# Editing a helical minibinder against RuvC

The target is the crossover junction endodeoxyribonuclease RuvC from *Caldicellulosiruptor saccharolyticus*: MRVLGIDPGIALTGYGIIESKNGSEFKVIDYGRIETSSSLKKSMRLLHLYTELCSIISLYQPDVVAIEELFFSKNSKTAITIGEARGVIILTCIQNNLSIYEYTPLQVKQSITGYGRADKTQIQKMVKSLLGLSEIPKPDDVADALAVAMCHILSSSSVLYQEDEV

The starting design is a 70-residue minibinder: QRRIRRRFRRRRERAVFRFFELVALLFAAHGGPGNLDEEVRELIREAEENFIEEIRESRREERRELRRQQ

Backbone model:
């Protein structure tokens, strides 16, 4: 299964592509970022994000997309712009017939470190170690995108563990 | 009260499975338990500490929820 993980933002969107056959091994295919200039109108920045994401999907042919769920703080301006970027990303995935899965920050932290309140450094060290990387990926948005992709792989292997009753 | 206790017990059970899963993943990534460098050993210690803290937090939250039902 090949997962495209995304950390959305209008100025900078992180992405990471991870492949796993059995949920117990990770292969990094690629990772990077999509940047948009603040000198562009928002509509053109969103179009650029869409265009670049389509290119990434075409090049890497992921099976699914994993994205971090919004956790709103009191900063409504940042939340609005992230929401606009997320809307573009979700639409792009639907147009490409990709299933998209959302994970809260607590779920990502819990899956990667075992604790939902783990600090960023712990998450980044685990990402580096589990993926066999020589360096912690930069910027943080790229590491976060890889983390959410790993979270999906670890969570989708729930077939290997009993589910809770409903 | 029975639903609350069951929910938090399951959360703790998942924490146990997650801890052992993370240790196993670190071993697989680095050639098994007998040949780990210090960086990986530190990550295992951190995972253990995180597991302990998750259990403690789960117990605190359970007690808080049970008091709200009273």
């Amino acid at each position: 299964m090949r997962v495209l993980g995304i950390d959305p933002g209008i100025a900078l969107t992180g992405y990471g592509i991870i492949e796993s056959k059995n949920g117990s091994e990770f292969k990094v295919i690629d990772y990077g970022r999509i940047e948009t200039s603040s000198s562009l109108k928002k509509s053109m920045r969103l179009l650029h994000l869409y265009t670049e994401l389509c290119s990434i999907i075409s090049l890497y042919q992921p099976d699914v997309v994993a994205i971090e769920e919004l956790f709103f703080s009191k900063n409504s301006k940042t939340a609005i712009t992230i929401g606009e970027a997320r809307g573009v990303i979700i639409l792009t995935c639907i147009q490409n017939n990709l299933s998209i899965y959302e994970y809260t920050p607590l779920q990502v932290k819990q899956s990667i470190t075992g604790y939902g309140r783990a600090d960023k450094t712990q998450i980044q060290k685990m990402v580096k170690s589990l993926l066999g990387l020589s360096e912690i990926p930069k910027p943080d948005d790229v590491a976060d995108a890889l983390a959410v992709a790993m979270c999906h792989i670890l969570s989708s292997s729930s077939v290997l563990y009993q589910e809770d009753e409903v | 009260q029975r639903r609350i206790r069951r929910r938090f017990r399951r959360r703790r059970e998942r924490a146990v499975f997650r801890f052992f899963e993370l240790v196993a993943l670190l071993f697989a990534a680095h050639g098994g338990p007998g040949n780990l460098d210090e960086e990986v050993r530190e990550l295992i210690r951190e995972a253990e500490e995180n597991f302990i803290e998750e259990i403690r937090e789960s117990r605190r939250e359970e007690r808080r929820e049970l008091r709200r039902q009273q």

Two binder helices meet the site. On helix 1, F17 and R18 touch target Y161 and S111, L25 lies against target S24, L22 and L26 cover target I112, T113, M126 and L130, and H30 hydrogen-bonds to target S129. On helix 2, E39 and E46 pair with target K128 and K125, L43 rests on target K125 and M126, and N50, E53 and E57 gather around target Y115.

Every structure and binding effect here is predicted by computation, not measured. Each round edits the binder and is compared with the parent, the best design so far.

## Round 1: A15→L

Problem: Should A15→L go forward in affinity maturation?

Solution: No; it is predicted to undermine binding. Binder A15, on helix 1, has no lasting contact with the target, and the leucine variant cannot be placed reliably. The extra bulk may be hard to accommodate, but the contacts do not reveal why.

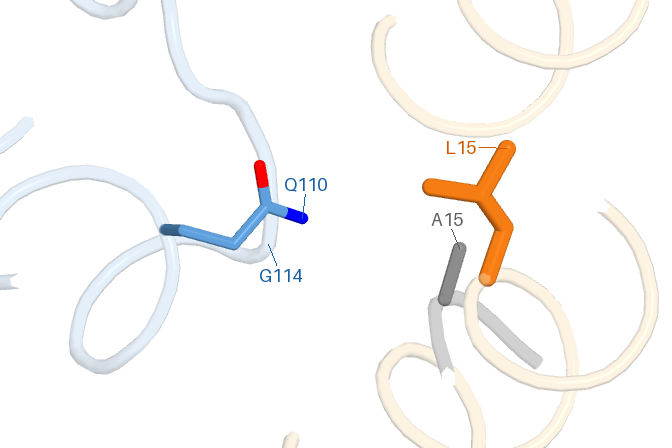
A15→L near target Q110 and G114, with the old side chain in gray, the new one in orange and target residues in blue. Throughout, dashed lines are the polar contacts of just the one model drawn; the text counts only contacts that most of the models share.

## Round 2: E57→D

Problem: Any binding penalty from E57→D?

Solution: None; the prediction is a bonus, and this becomes the parent. On helix 2, aspartate keeps glutamate's hydrogen bond to target Y115 and salt bridge to target R117, and also nestles against Y115. The same charge on a side chain one carbon shorter may fit more snugly. Elsewhere, binder L25 gains contact with target F26.

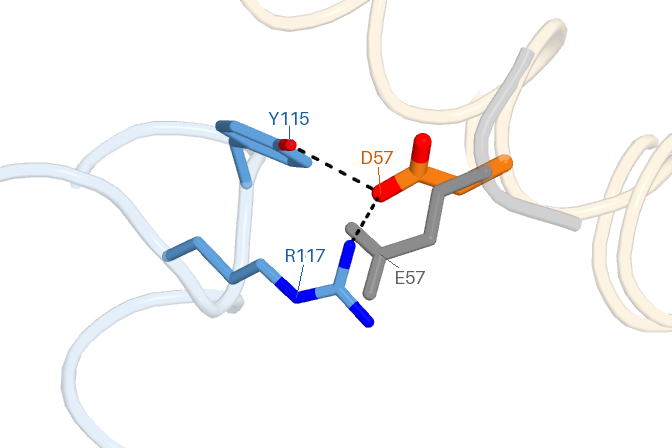
E57→D with target Y115 and R117.

## Round 3: E13→V + R14→S + R18→L + L25→F

Problem: Does E13→V + R14→S + R18→L + L25→F strengthen, weaken or preserve binding?

Solution: It weakens it greatly, by this prediction. In the parent's helix 1, E13 grazes target L160, R14 touches target Y161 and pairs with D164, R18 meets target S111, and L25 lies against target S24 and F26. The variant has no dependable placement. Removing a salt bridge or crowding position 25 could be responsible, but no edit can be singled out.

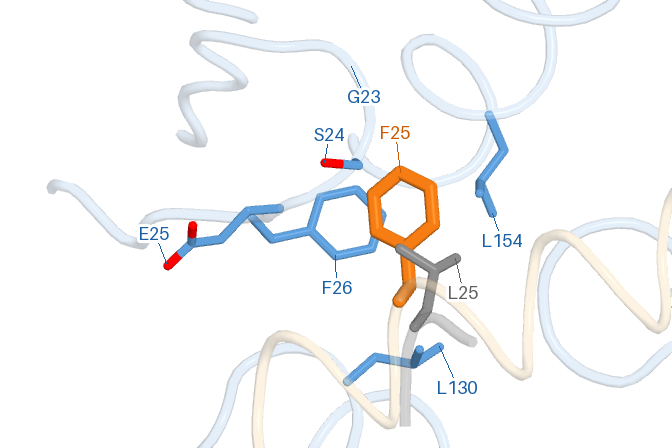
L25→F among target S24, F26, L130 and L154.

## Round 4: L26→M

Problem: Should L26→M be carried forward?

Solution: No; modelled binding suffers. Binder L26, on helix 1, spans target M126 and L130, whereas methionine touches only M126. Both are nonpolar, so leucine's branched end probably matches this hydrophobic patch better than a flexible, unbranched chain.

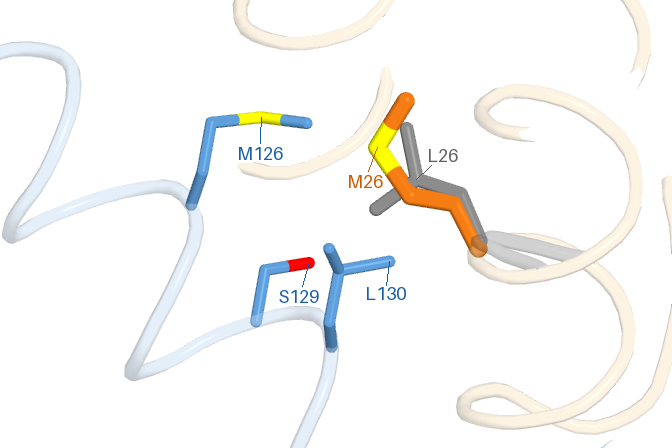
L26→M beside target M126, S129 and L130.

## Round 5: H30→F

Problem: Is there a binding cost to H30→F?

Solution: Yes, a large predicted penalty. Binder H30, on helix 1, hydrogen-bonds to both the backbone and side chain of target S129. Phenylalanine offers a ring without histidine's nitrogens, and no trustworthy complex emerges. The polar bonds are probably what this position needs.

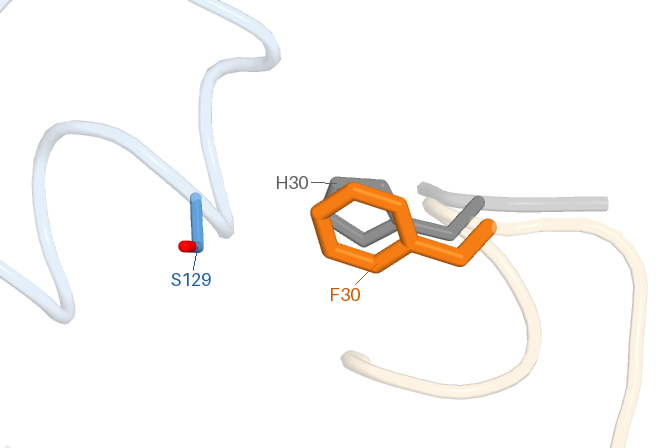
H30→F next to target S129.

## Round 6: L26→V

Problem: What is the best estimate of how L26→V affects binding?

Solution: It weakens it, as computed. The shorter valine keeps target M126 but no longer reaches L130, and binder H30 loses its bond to the target S129 backbone. Binder L25 shifts from target F26 to L130, while binder R14 gains target L160 and binder E42 pairs with target K125. These additions apparently do not repay the losses.

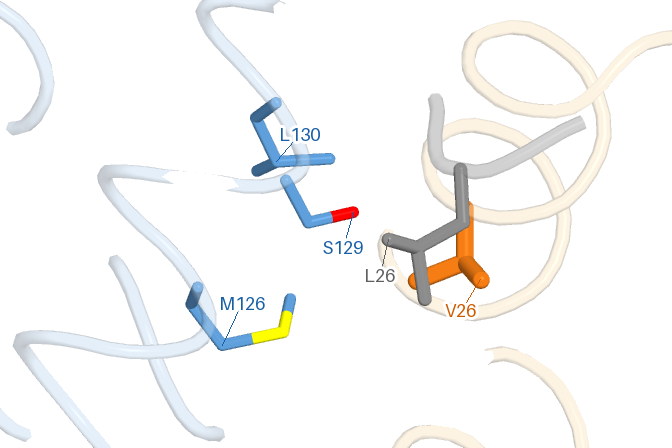
L26→V with target M126, S129 and L130.

## Round 7: D57→Y

Problem: Does D57→Y belong in the maturing design?

Solution: No; it is expected to undermine binding severely. Binder D57 bonds to target Y115 and R117, but tyrosine only brushes R117. Losing the negative charge and the hydrogen bond likely outweighs a new contact between binder R14 and target L160.

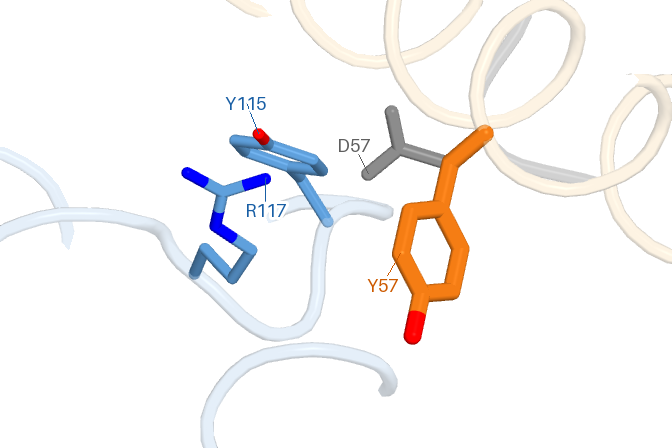
D57→Y beside target Y115 and R117.

## Round 8: L22→V

Problem: Any binding penalty from L22→V?

Solution: None is predicted, and no bonus either, so the parent keeps leucine. On helix 1, L22 touches target I112, T113 and M126, while valine retains only T113. Binder R18 moves from target S111 to G114, binder L25 trades target F26 for L130 and L154, and binder R14 leaves target Y161. This rearrangement may compensate for the smaller side chain.

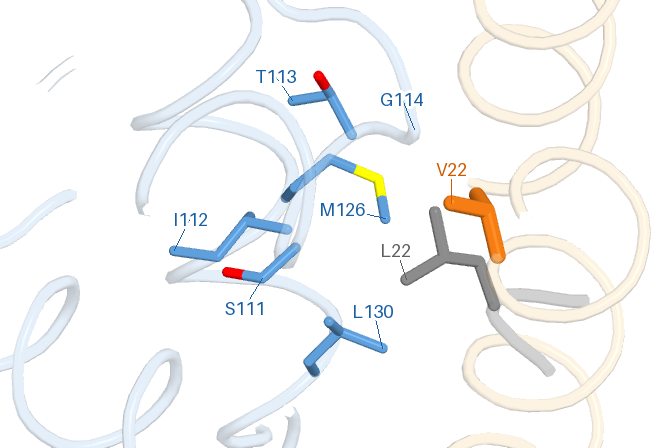
L22→V among target I112, T113, M126 and their neighbours.

## Round 9: N50→W

Problem: Is N50→W likely to strengthen, weaken or preserve binding?

Solution: It preserves it, by this computed estimate, and the parent stays. On helix 2, N50 hydrogen-bonds to target Q122 and the T113 backbone while touching Y115. Tryptophan instead lies across target T113, Y115, Q122 and M126. Binder D57 loses its hold on target Y115, but binder E54 gains target Y115 and G116, and binder L26 meets target S129. The new contacts appear to balance the lost ones.

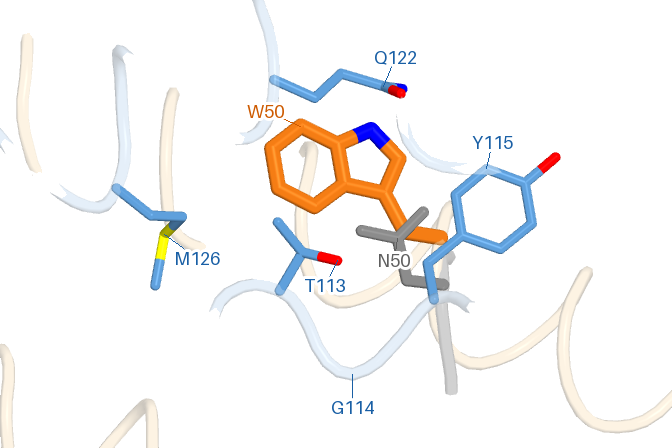
N50→W with target T113, Y115, Q122 and M126.

## Round 10: D57→S

Problem: Should affinity maturation take up D57→S?

Solution: No; predicted binding falls. Small, neutral serine sustains none of aspartate's contacts with target Y115 and R117, and binder L22 loses target M126. Together with the tyrosine result, this suggests that a hydroxyl cannot stand in for the carboxylate.

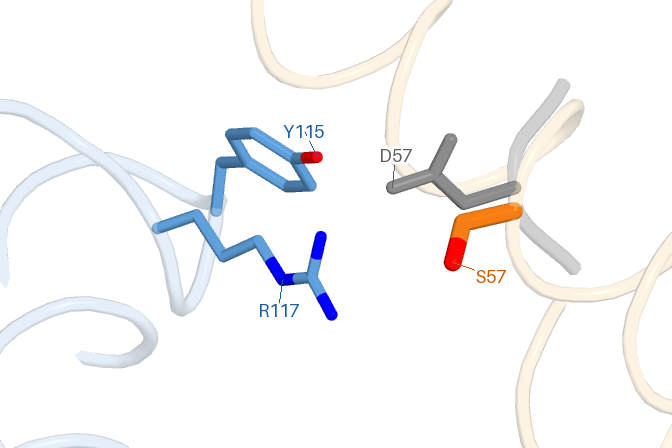
D57→S near target Y115 and R117.

## Round 11: R18→F

Problem: Does R18→F carry a binding penalty?

Solution: Yes, in the prediction. Binder R18 touches target S111, and phenylalanine adds target Q110 and L154. Binder N50 also gains target G114, and binder E54 gains target Y115 and G116. These broader contacts do not explain the decline, though arginine's charge or flexibility may suit this partly polar surface better.

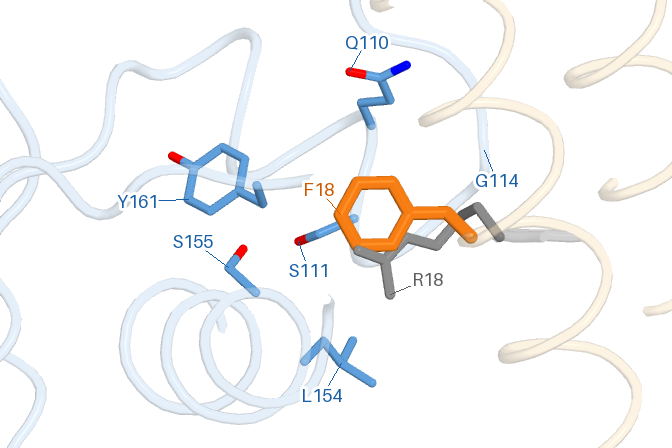
R18→F among target Q110, S111, L154 and Y161.

## Round 12: E21→D

Problem: Would E21→D strengthen, weaken or preserve binding?

Solution: It strengthens it, as modelled, and joins the parent. On helix 1, E21 skims target L154 and S157, and aspartate skims only L154. The charge is unchanged and no contact is added, so the reason for the gain is unclear.

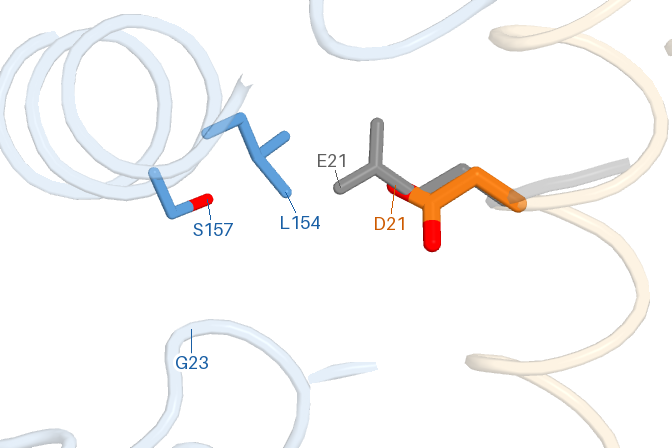
E21→D near target G23, L154 and S157.

## Round 13: R18→L + L22→Q + A28→Y + E39→Y

Problem: Should R18→L + L22→Q + A28→Y + E39→Y go forward?

Solution: No; the set is predicted to damage binding badly. In the parent, R18 touches target S111 and Y161, L22 covers target I112 and T113, A28 just reaches target S24, and E39 pairs with target K128. The variant finds no convincing position. A polar group at a nonpolar contact and a lost salt bridge are plausible causes, but the edits' effects cannot be separated.

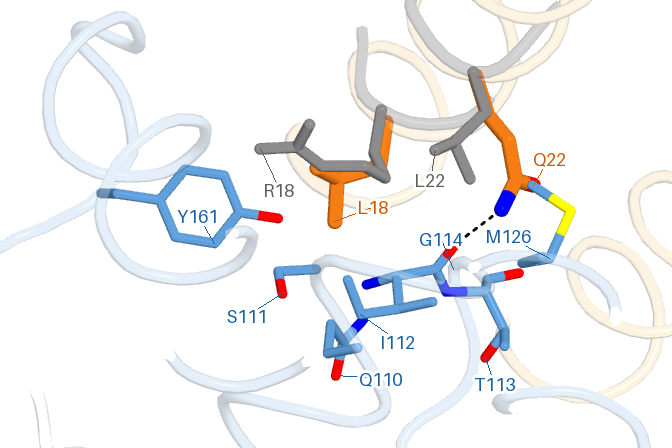
L22→Q + R18→L with target S111, I112, T113 and Y161.

## Round 14: L26→H

Problem: Any binding penalty from L26→H?

Solution: Yes, a heavy one is computed. Leucine rests on target M126 and L130, while the histidine variant's placement is too uncertain to assign contacts. A polar ring may be a poor substitute against this greasy patch in the present parent.

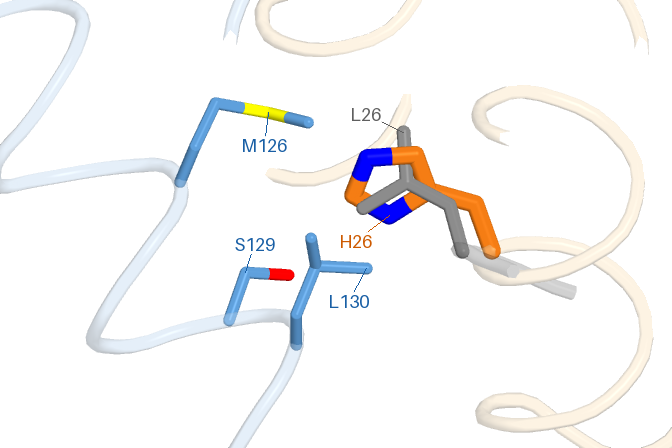
L26→H, laid onto the parent's pose, with target M126, S129 and L130.

## Round 15: E53→L

Problem: What is the best estimate for E53→L: stronger, weaker or unchanged binding?

Solution: Stronger, by this prediction, so L53 enters the parent. Both side chains lie against target Y115 from helix 2. Leucine probably gives the aromatic ring a better nonpolar partner, without the cost of shielding a charge from water.

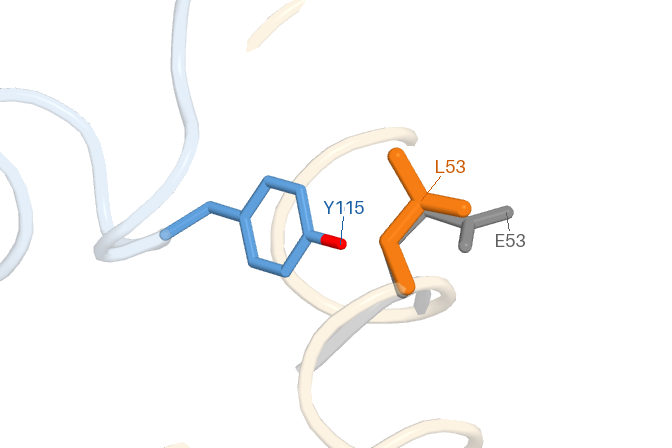
E53→L against target Y115.

## Round 16: L26→H

Problem: Should L26→H go into the parent that now carries L53?

Solution: No; predicted binding again drops sharply. This time histidine can be placed: it keeps leucine's contacts with target M126 and L130 and adds a hydrogen bond to target S129. The contacts alone do not account for the loss, though partly burying a polar ring may cost more than the bond returns.

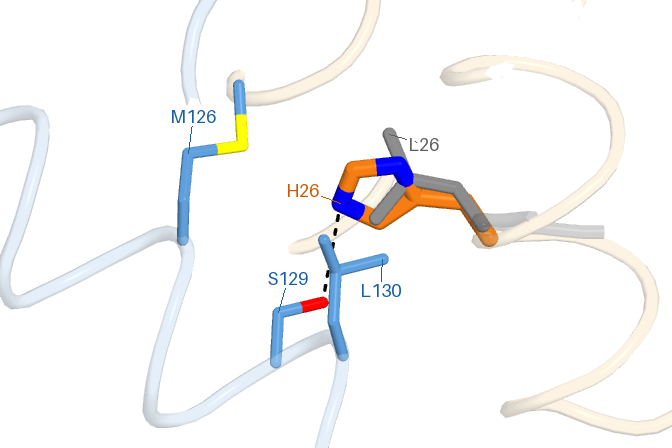
L26→H beside target M126, S129 and L130.

## Round 17: D21→M + L26→H + A47→L + E54→A

Problem: Is there a binding penalty from D21→M + L26→H + A47→L + E54→A?

Solution: None; it is a predicted bonus, and all four edits are kept. On helix 1, M21 reaches target Y161 where aspartate has no stable partner, and H26 again touches target M126 and L130 and bonds to S129. On helix 2, L47 settles against target T113 and M126, where alanine only grazes T113. Binder position 54 remains peripheral, near target G114 and Y115. Binder R11 and F17 gain target D164 and S158 respectively, and binder R18 moves from target S111 to Q110.

Since L26→H alone fares so poorly in the same parent, the other edits apparently offset or accommodate it. Added nonpolar contact is a plausible reason, but none of the three is tested alone.

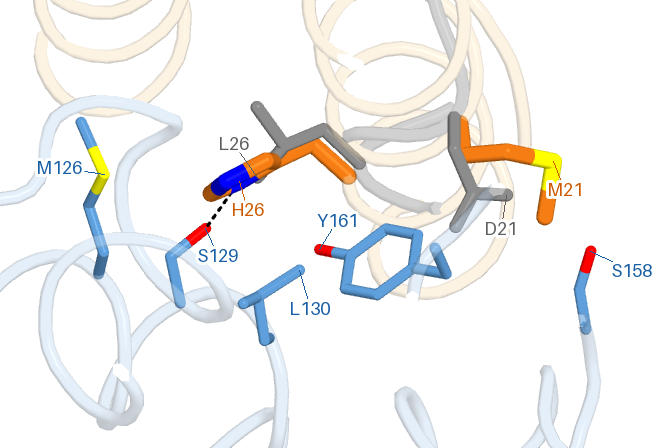
L26→H + D21→M with target M126, S129, L130, S158 and Y161.

## The resulting design

The best design comes from round 17 and is predicted to bind far better than the start. Its net edits are E21→M + L26→H + A47→L + E53→L + E54→A + E57→D.

Its sequence is: QRRIRRRFRRRRERAVFRFFMLVALHFAAHGGPGNLDEEVRELIRELEENFILAIRDSRREERRELRRQQ

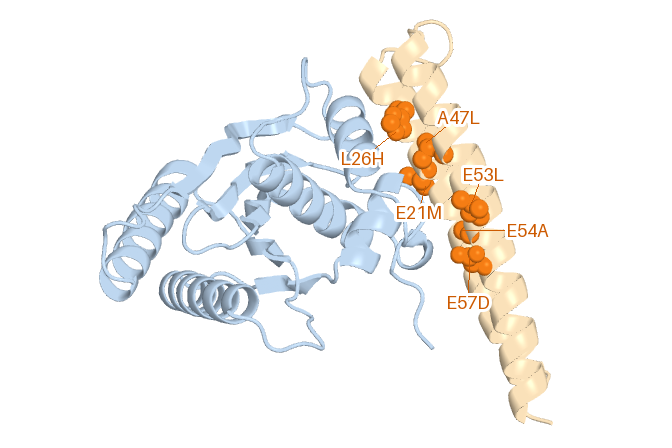
The whole final complex, with the target in pale blue, the binder in pale orange and side chains that differ from the start as orange spheres.

## What this target wants from a binder

The predictions favor a largely nonpolar centre, with binder L22, L43 and L47 over the patch formed by target I112, T113 and M126. Binder position 26 prefers leucine to every single replacement tried, and histidine succeeds only alongside M21, L47 and A54. In that design, binder F17, R18 and M21 surround target Y161.

Around this centre, they favor matched polar groups: a hydrogen-bonding histidine at binder position 30 for target S129, and a short acid at 57 for target Y115 and R117, with leucine at 53 against the tyrosine ring. Binder E39 and E46 keep their salt bridges to target K128 and K125, though neither is tested alone. Valine at binder position 22 and tryptophan at 50 are tolerated without benefit.

On the binder, the predictions argue against removing the acid at 57, putting phenylalanine at 18 or 30, placing leucine at 15, or swapping L26 on its own. They also warn against choosing a side chain merely because it adds contacts, since its chemistry has to suit both the target surface and the rest of the binder.